# Designing a nanobody against an Enterovibrio HPr domain-containing protein

Target sequence: MEEHVKAKVWLTGGFDLHVRPAARLARLMQGYDARVELAETVDGPWVCATRQAALVRLKLRSDYPVYIRASGQDKIAAMSVIVDCLEGVDCQQRENR

Starting nanobody, numbered sequentially rather than by an antibody scheme: QVQLVESVGGLVQPGDSLRLSCAASGPTSSIYITAWFRQVPGKEREFVSHISRRGTTVYADSVEGRFTISRDSAKRTVYLQMNTLAPEDTAAYYCAAYIRRGSLRTLRGSSISWGQGTLVTVSS

The two are predicted to dock like this:
């Protein structure tokens, strides 16, 4: 049984989920016991947030919403973190040199 | 450090509405998510809703369409508007603040501050 929590996040200007931010997001999401997925439409196709290459191919753009769903034991914590990350530049705080 | 005070709940009839508030004090700039949870005695605490710094909202399926979370940043207060209440909504409602303590890379990068809870009873 998969119970989901869902969010719709409006990406602001200047947002760009390119290789480095996508890798940081994927690594961050791997730390949660949750399946977090993103899509460009409410109906998918859904991309797993732990897959860097898939995130980059999604080509999220400002002025369009991104749809998020999460399931699993850590779904609330994972959702709170990914929403915060997508709303700002906060993904940079997790980058190692 | 962050302290949360919920409004008084209440006893209502099915179909009624009730609005809860959660006022935050202390170093509130560190809050990145404010949430509502609820707990029926003898059961585990259940997520109800949360709101981000920029106003993105998330709802549990059981309350979506009936409950609305909102925030007044000037008053450091988050609200839960509960419409079309039913007996299954009877619970203790808790406000929670997710506190950023640096990087969110690990669970140690955040903590949760809880309010004391407030009882909402919907008669059957």
């Amino acid at each position: 049984m998969e119970e989901h929590v869902k969010a719709k996040v409006w990406l602001t200007g200047g947002f760009d989920l390119h290789v480095r931010p996508a890798a940081r997001l994927a690594r961050l999401m791997q730390g949660y016991d949750a399946r977090v997925e993103l899509a460009e439409t409410v109906d998918g196709p859904w991309v797993c947030a732990t897959r860097q290459a898939a995130l980059v191919r999604l080509k999220l753009r400002s002025d369009y919403p991104v749809y998020i769903r999460a399931s699993g034991q850590d779904k609330i914590a994972a959702m709170s973190v990914i929403v915060d990350c997508l709303e700002g530049v906060d993904c940079q705080q997790r980058e190692n040199r | 450090q962050v302290q949360l005070v919920e409004s008084v709940g209440g006893l209502v009839q099915p179909g009624d509405s009730l609005r809860l508030s959660c006022a935050a004090s202390g170093p509130t700039s560190s809050i990145y998510i404010t949430a509502w949870f609820r707990q029926v005695p003898g059961k585990e605490r259940e997520f109800v809703s949360h709101i981000s710094r920029r106003g993105t909202t998330v709802y549990a399926d059981s309350v979506e369409g009936r409950f609305t979370i909102s925030r007044d940043s000037a008053k450091r207060t988050v609200y839960l508007q509960m419409n079309t209440l039913a007996p299954e909504d009877t619970a203790a409602y808790y406000c929670a603040a997710y506190i950023r303590r640096g990087s969110l890379r690990t669970l140690r990068g955040s903590s949760i501050s809880w309010g004391q809870g407030t009882l909402v009873t919907v008669s059957s």

All structures and binding outcomes here are computational predictions, not measurements.

## p.Ser52Gly/p.Arg53Phe/p.Arg54Ser/p.Leu107His

Problem: In the binder's CDR2 loop, Ser52 and Arg54 hydrogen-bond to target Glu87, and Arg53 forms a salt bridge with target Asp84. CDR3's Leu107 rests against target Tyr32. What does replacing all four do?

Solution: It is expected to hurt, and no reliable pose emerges. Removing three polar partners of the target's acidic helix is a plausible cause.

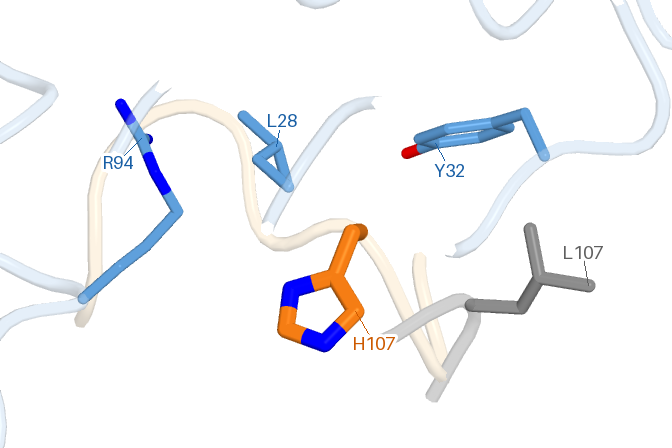
p.Leu107His overlaid on the earlier pose near target Leu28, Tyr32 and Arg94, with the old side chain gray, the new one orange and target residues blue. These views use one predicted model apiece and draw its polar contacts as dashes; only those that persist from model to model count as bonds in the text.

## p.Ser52Lys/p.Gly109Ser

Problem: Binder Ser52 hydrogen-bonds to target Glu87, while CDR3's Gly109 has no steady contact. How do lysine and serine compare?

Solution: The pair is expected to hurt badly. The binder's placement becomes uncertain, leaving no contacts to explain why.

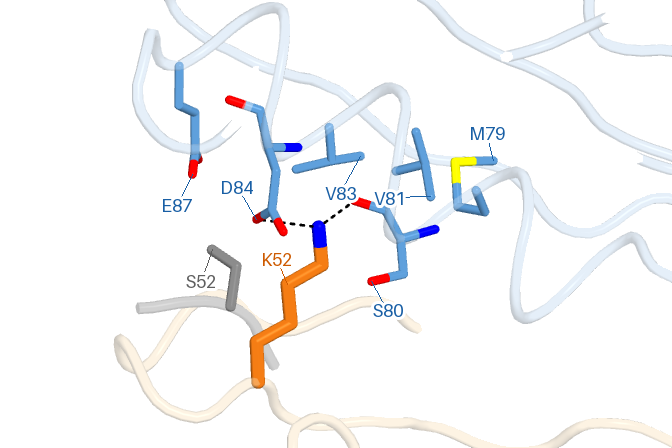
p.Ser52Lys near target Ser80, Asp84 and Glu87.

## p.Ser52Lys/p.Tyr98Phe

Problem: The same lysine replaces binder Ser52, and CDR3's Tyr98, which leans on target Ser80, loses its hydroxyl. What follows?

Solution: This candidate is expected to hurt. Without a dependable pose, the two mutations' effects cannot be separated.

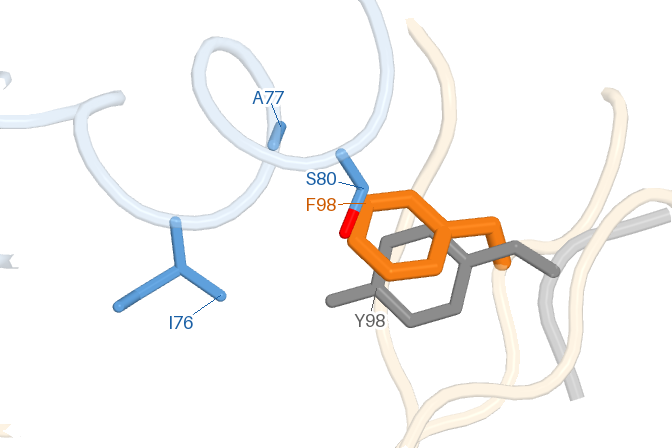
p.Tyr98Phe near target Ile76, Ala77 and Ser80.

## p.Ser52Arg/p.Arg54Asn/p.Tyr98Glu/p.Arg105Lys

Problem: Binder Ser52 and Arg54 engage target Glu87, Tyr98 meets target Ser80, and CDR3's Arg105 grazes target Arg94. What if the charges are rearranged?

Solution: The change is expected to hurt greatly, with no clear docking. Glu98 may be unwelcome facing an already acidic helix.

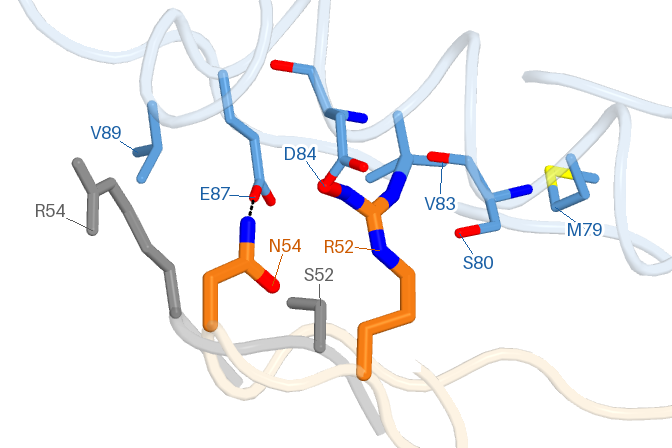
p.Ser52Arg/p.Arg54Asn near target Asp84, Glu87 and Val89.

## p.Tyr32Leu/p.Arg54Tyr/p.Leu104Tyr/p.Arg105Asp

Problem: The binder's CDR1 Tyr32 lies against target Ser80 and Asp84, and Arg54 meets target Glu87. Binder Leu104 and Arg105 brush target Leu28 and Arg94, respectively. How does this set fare?

Solution: These mutations are expected to hurt, and the complex is poorly defined. Losing two positive charges and adding a negative one probably suits this acidic surface poorly.

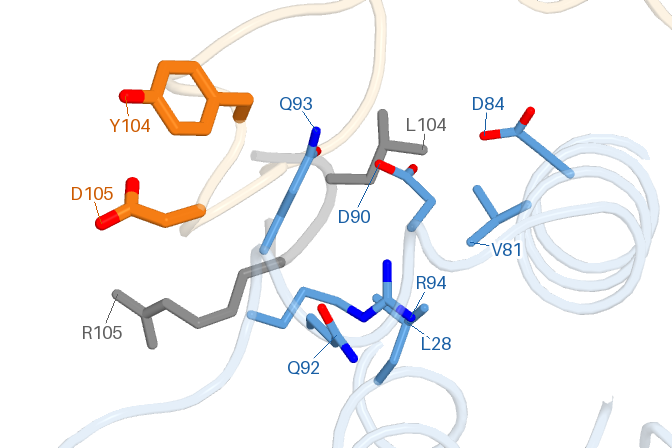
p.Leu104Tyr/p.Arg105Asp overlaid on the earlier pose near target Leu28, Asp90 and Arg94.

## p.Arg53Val/p.Gly102Leu/p.Ser103Gln/p.Leu107Gln

Problem: Binder Arg53 pairs with target Asp84. In CDR3, Gly102 has no regular partner, Ser103 skims target Arg94, and Leu107 touches target Tyr32. What happens when all four change?

Solution: The candidate is expected to hurt severely and finds no convincing pose. A salt bridge lost without replacement may contribute.

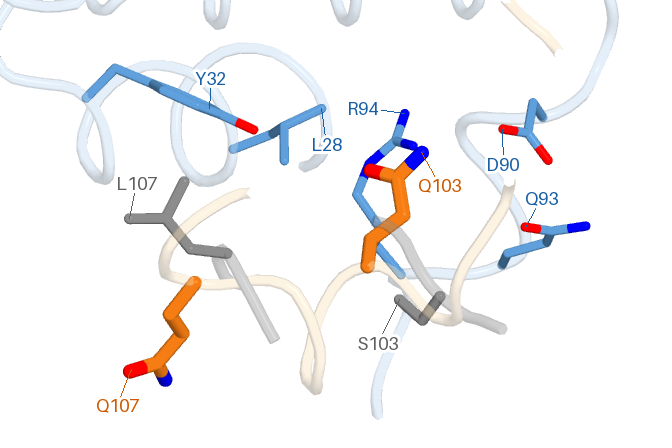
p.Leu107Gln/p.Ser103Gln overlaid on the earlier pose near target Leu28, Tyr32 and Arg94.

## p.Ile33Leu/p.Ser52Arg/p.Arg100Asp/p.Arg105Ser

Problem: The binder's CDR1 Ile33 touches target Ser80, and Ser52 bonds to target Glu87. CDR3's Arg100 pairs with target Asp84 and Asp90, while Arg105 grazes target Arg94. What does this combination do?

Solution: It is expected to make little difference, so the starting nanobody remains the best design so far. In a shifted pose, Arg52 contacts target Val83 and pairs with Asp84. Binder Arg54 gains a salt bridge to target Glu87, and Tyr59 a backbone bond to target Lys6. The salt bridges from binder positions 53 and 100 disappear, so gains and losses may cancel.

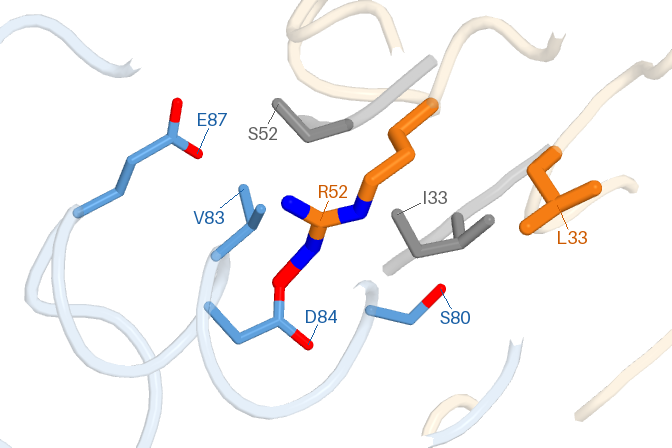
p.Ser52Arg/p.Ile33Leu near target Ser80, Val83 and Asp84.

## p.Ile33Val/p.Ser52Lys/p.Arg100Asp/p.Thr106Asn

Problem: Binder Ile33, Ser52 and Arg100 still contact target Ser80, Glu87 and the Asp84/Asp90 pair, respectively. CDR3's Thr106 has no steady partner. How do these replacements fare?

Solution: They are expected to help greatly, and all four carry forward in the best design so far. The pose shifts, and Lys52 hydrogen-bonds to target Ser80's side chain and backbone, lies along Val83 and pairs with Asp84. Lysine's carbon chain and charged tip suit that mixed surface.

Binder Val33 barely reaches the target, and Asp100 and Asn106 make no lasting contact. Binder Arg53 loses its salt bridge, while Arg54 gains one to target Glu87. Since both earlier Lys52 candidates fared worse, lysine may need the accompanying changes, perhaps a smaller residue 33 or the removal of Arg100 as a rival for target Asp84.

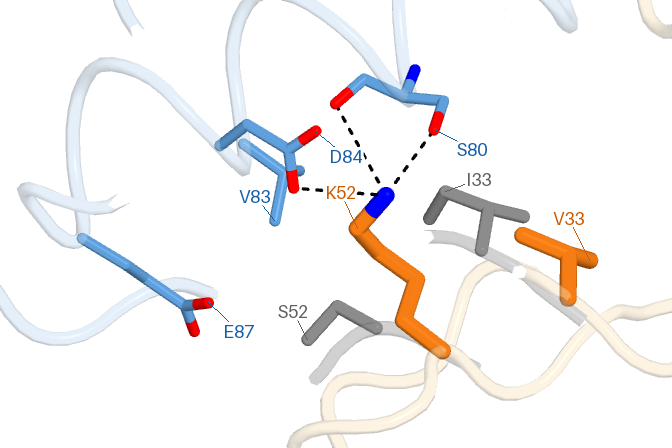
p.Ser52Lys/p.Ile33Val near target Ser80, Val83 and Asp84.

## p.Thr56His/p.Val58Tyr/p.Arg101Gln/p.Arg105Tyr

Problem: CDR2's Thr56 touches target Val83 and hydrogen-bonds to Glu87, and binder Val58 sits against target Val5 and Met79. CDR3's Arg101 now pairs with target Asp84 and Asp90, while Arg105 contacts target Gly31 and Tyr32. What comes of replacing them?

Solution: Doing so is expected to hurt substantially, leaving the pose unresolved. Bulky rings may crowd CDR2's contacts, and glutamine cannot form salt bridges.

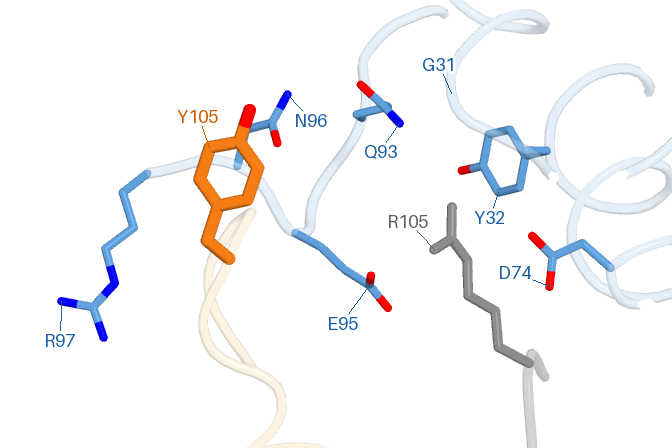
p.Arg105Tyr overlaid on the earlier pose near target Gly31, Tyr32 and Asp74.

## p.Arg101Met/p.Arg105Tyr

Problem: Binder Arg101 touches target Val81 and pairs with Asp84 and Asp90. Binder Arg105 hydrogen-bonds to target Gly31's backbone and rests on target Tyr32. What if both become neutral?

Solution: The pair is expected to hurt. Met101 makes no steady contact, while Tyr105 moves to target Val81 and the Cys91 backbone. Binder Arg54 also loses its salt bridge. The new contacts apparently do not repay the lost charge pairing.

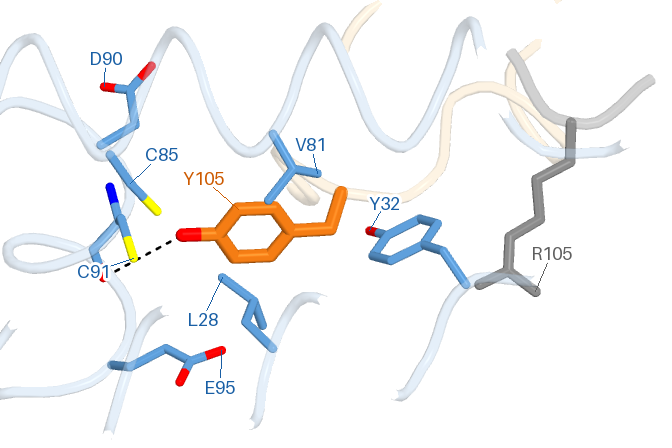
p.Arg105Tyr near target Val81 and Cys91, with the old binder overlaid on the new pose.

## p.Arg54Asn/p.Tyr59Glu

Problem: Binder Arg54 pairs with target Glu87 and touches Val89. CDR2's Tyr59 shares a backbone hydrogen bond with target Lys6. How do asparagine and glutamate compare?

Solution: They are expected to hurt considerably, and no trustworthy pose appears. Glutamate could in principle keep the backbone bond, so the more negative overall charge may be responsible.

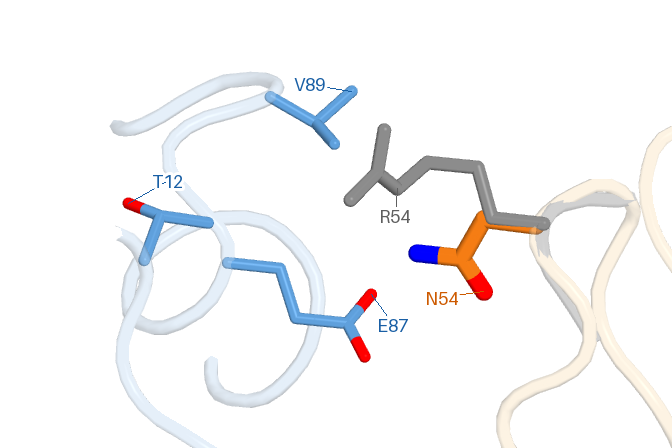
p.Arg54Asn overlaid on the earlier pose near target Glu87 and Val89.

## p.Tyr59Pro/p.Arg105Thr

Problem: Binder Tyr59 bonds to target Lys6's backbone, and Arg105 reaches target Gly31 and Tyr32. What do proline and threonine do here?

Solution: This candidate is expected to hurt badly and lacks a settled pose. Proline has no backbone NH and may disrupt pairing with the target strand, while threonine lacks arginine's reach and charge.

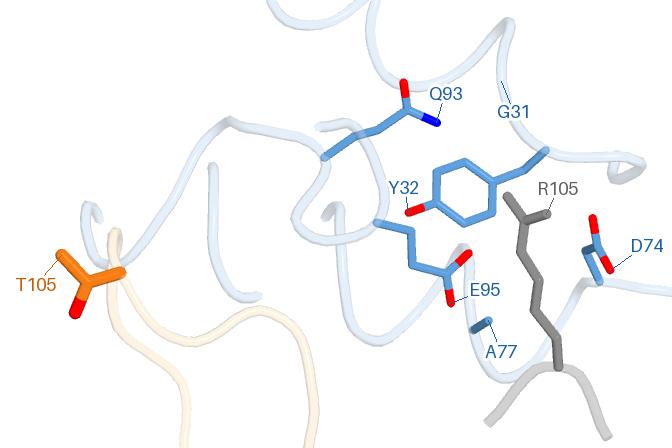
p.Arg105Thr overlaid on the earlier pose near target Gly31, Tyr32 and Asp74.

## p.Tyr32Met/p.Thr56Pro/p.Val58Ile/p.Tyr59Glu

Problem: Binder Tyr32 now hydrogen-bonds to target Ser80 and Asp84. Binder Thr56 meets target Val83 and Glu87, Val58 meets target Val5 and Met79, and Tyr59 meets target Lys6. What if all are exchanged?

Solution: The exchange is expected to hurt heavily. The binder docks differently, with Met32 and Pro56 disengaged, Ile58 against target Val83 and Glu87, and Glu59 grazing target Glu87. Losing the hydroxyls at 32 and 56 may help dislodge the earlier pose.

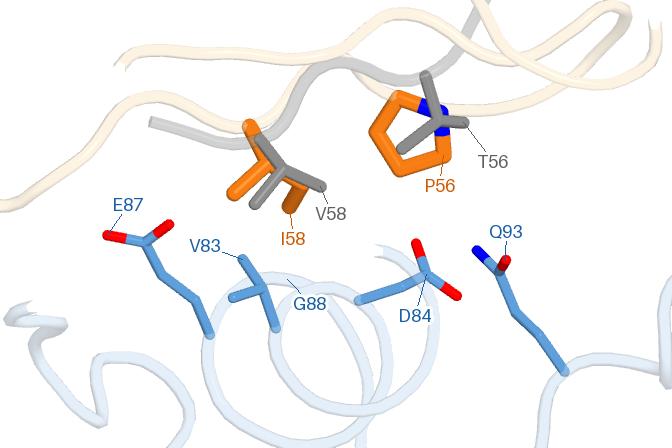
p.Val58Ile/p.Thr56Pro near target Val83 and Glu87, with the old binder overlaid on the new pose.

## p.Val58Gly/p.Arg105Trp

Problem: Binder Val58 covers target Val5 and Met79, while Arg105 contacts target Gly31 and Tyr32. What happens when one shrinks and the other grows?

Solution: The mutations are expected to hurt sharply, with no credible docking. Glycine probably leaves the hydrophobic patch uncovered, and tryptophan removes a positive charge.

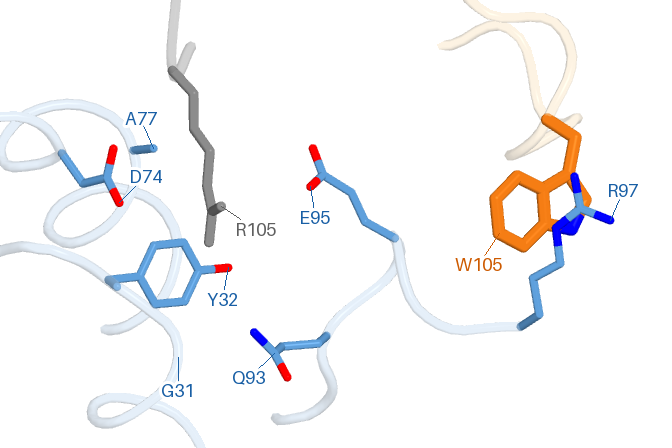
p.Arg105Trp overlaid on the earlier pose near target Gly31, Tyr32 and Asp74.

## p.Tyr32Thr/p.Val33Ile

Problem: Binder Tyr32 hydrogen-bonds to target Ser80 and Asp84, and Val33 just brushes target Ser80. How do threonine and the original isoleucine fare?

Solution: Together they are expected to hurt a great deal, and the pose becomes uncertain. Threonine may be too short to make tyrosine's bonds, though Ile33 could also contribute.

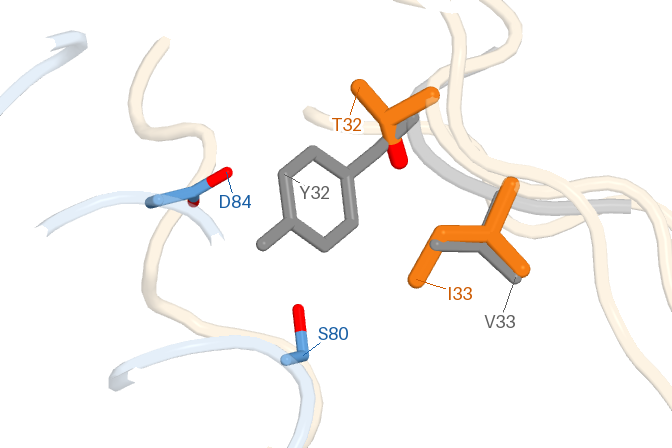
p.Tyr32Thr/p.Val33Ile near target Ser80 and Asp84.

## p.Val33Ile/p.Lys52Leu

Problem: Binder Val33 grazes target Ser80, while Lys52 engages target Ser80, Val83 and Asp84. What if both positions carry larger branched hydrophobic side chains than valine?

Solution: This is expected to hurt severely. Leu52 touches target Val83 and Asp84 but makes no hydrogen bonds or salt bridge, and Ile33 still only grazes target Ser80. Binder His50 and Leu104 gain contacts with that serine, which seemingly cannot replace lysine's charged tip. Ile33's share remains unknown.

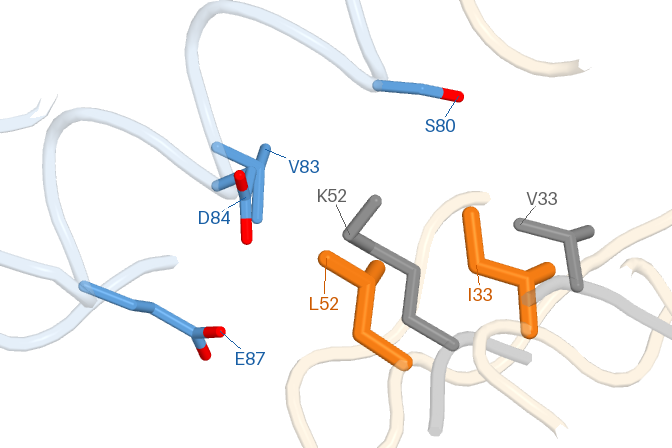
p.Lys52Leu/p.Val33Ile near target Ser80, Val83 and Asp84.

## p.Ile99Tyr/p.Ile112Val

Problem: Neither Ile99 nor Ile112, both in the binder's CDR3, steadily touches the target. What does changing them do?

Solution: The pair is expected to help, and both join the best design so far. Neither new residue makes steady contact, so any explanation is indirect. A close approach between like charges, binder Glu46 and target Glu3, disappears, and the mutations may also settle the loop.

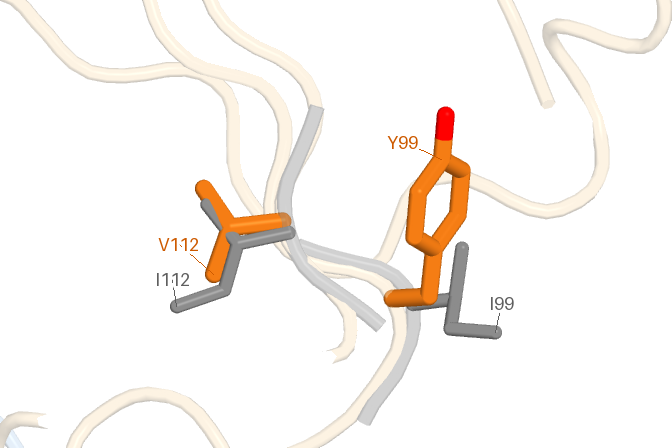
p.Ile99Tyr/p.Ile112Val, with no target residue close enough to be drawn.

## p.Thr56Gln/p.Arg105Met

Problem: Binder Thr56 contacts target Val83 and Glu87. Binder Arg105 meets target Gly31, Tyr32 and Ala77, and now forms salt bridges with Asp74 and Glu95. How do glutamine and methionine compare?

Solution: They are expected to hurt greatly, yielding no firm pose. Methionine cannot pair with those acids, and glutamine may be too long for threonine's place.

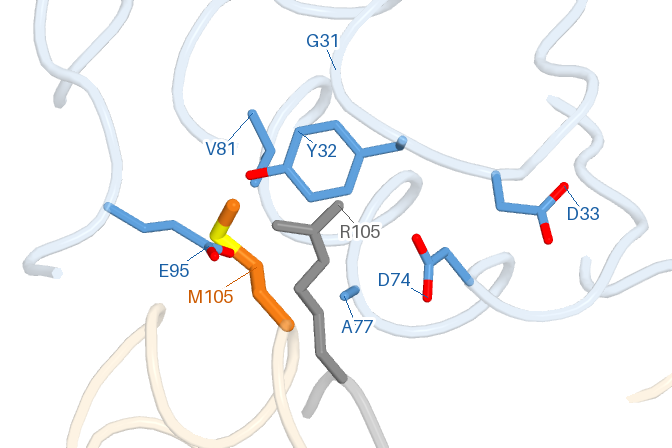
p.Arg105Met overlaid on the earlier pose near target Gly31, Asp74 and Glu95.

## p.His50Glu/p.Thr56Leu/p.Val58Leu/p.Arg101Asn

Problem: CDR2's His50 skims target Ile76 and Ser80. Binder Thr56 bonds to target Glu87, Val58 touches target Val5 and Met79, and Arg101 pairs with target Asp84 and Asp90. What does this set do?

Solution: It is expected to hurt badly, and the binder has no well-defined position. Removing a hydrogen bond and salt bridges while adding an acid is a likely reason.

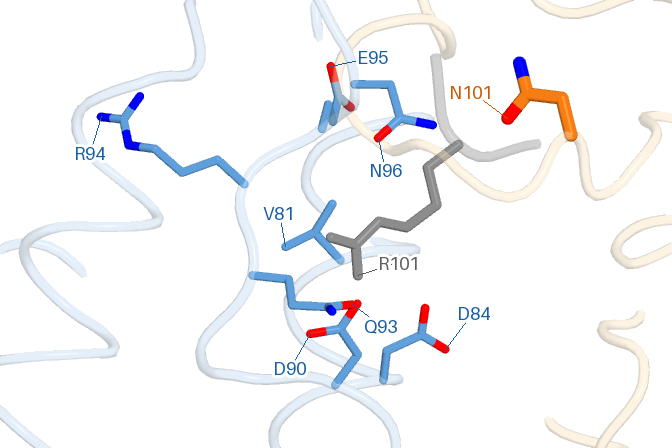
p.Arg101Asn overlaid on the earlier pose near target Val81, Asp84 and Asp90.

## What this target wants

The best design overall carries p.Ile33Val/p.Ser52Lys/p.Ile99Tyr/p.Arg100Asp/p.Thr106Asn/p.Ile112Val. It is predicted to bind far better than the start, with a confidently modelled interface.

Final sequence: QVQLVESVGGLVQPGDSLRLSCAASGPTSSIYVTAWFRQVPGKEREFVSHIKRRGTTVYADSVEGRFTISRDSAKRTVYLQMNTLAPEDTAAYYCAAYYDRGSLRNLRGSSVSWGQGTLVTVSS

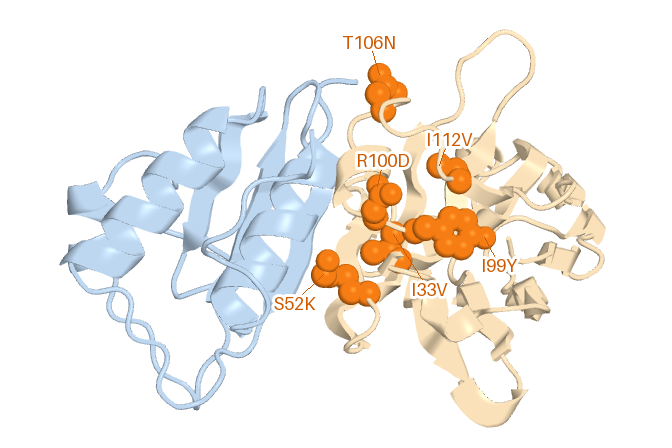
The whole final complex, with the target pale blue, the binder pale orange and side chains that differ from the start as orange spheres.

The predictions favor long, positive side chains placed against the target's acids. Binder Lys52 meets target Asp84, Arg101 meets target Asp84 and Asp90, and Arg105 meets target Asp74 and Glu95. Context matters, since Lys52 is favored only in candidates that also carry Val33, Asp100 and Asn106.

They also favor hydroxyls with the right reach, from binder Tyr32 to target Ser80 and Asp84, and from binder Thr56 to target Glu87. Hydrophobic contacts come from binder Phe47 on target Val5 and Ile76, Val58 on target Val5 and Met79, and Leu104 on target Ala77, while binder Arg54 rests on target Val89. At the target's N-terminal end, binder Tyr59, Asp61 and Ser62 supply hydrogen bonds to Glu3, His4 and Lys6, several through the backbone.

The predictions argue against neutralizing binder positions 52, 101 or 105 in this design, replacing Tyr32 or Thr56, resizing Val58, or putting proline or glutamate at 59. Because every candidate combines mutations, these preferences describe combinations more securely than individual residues.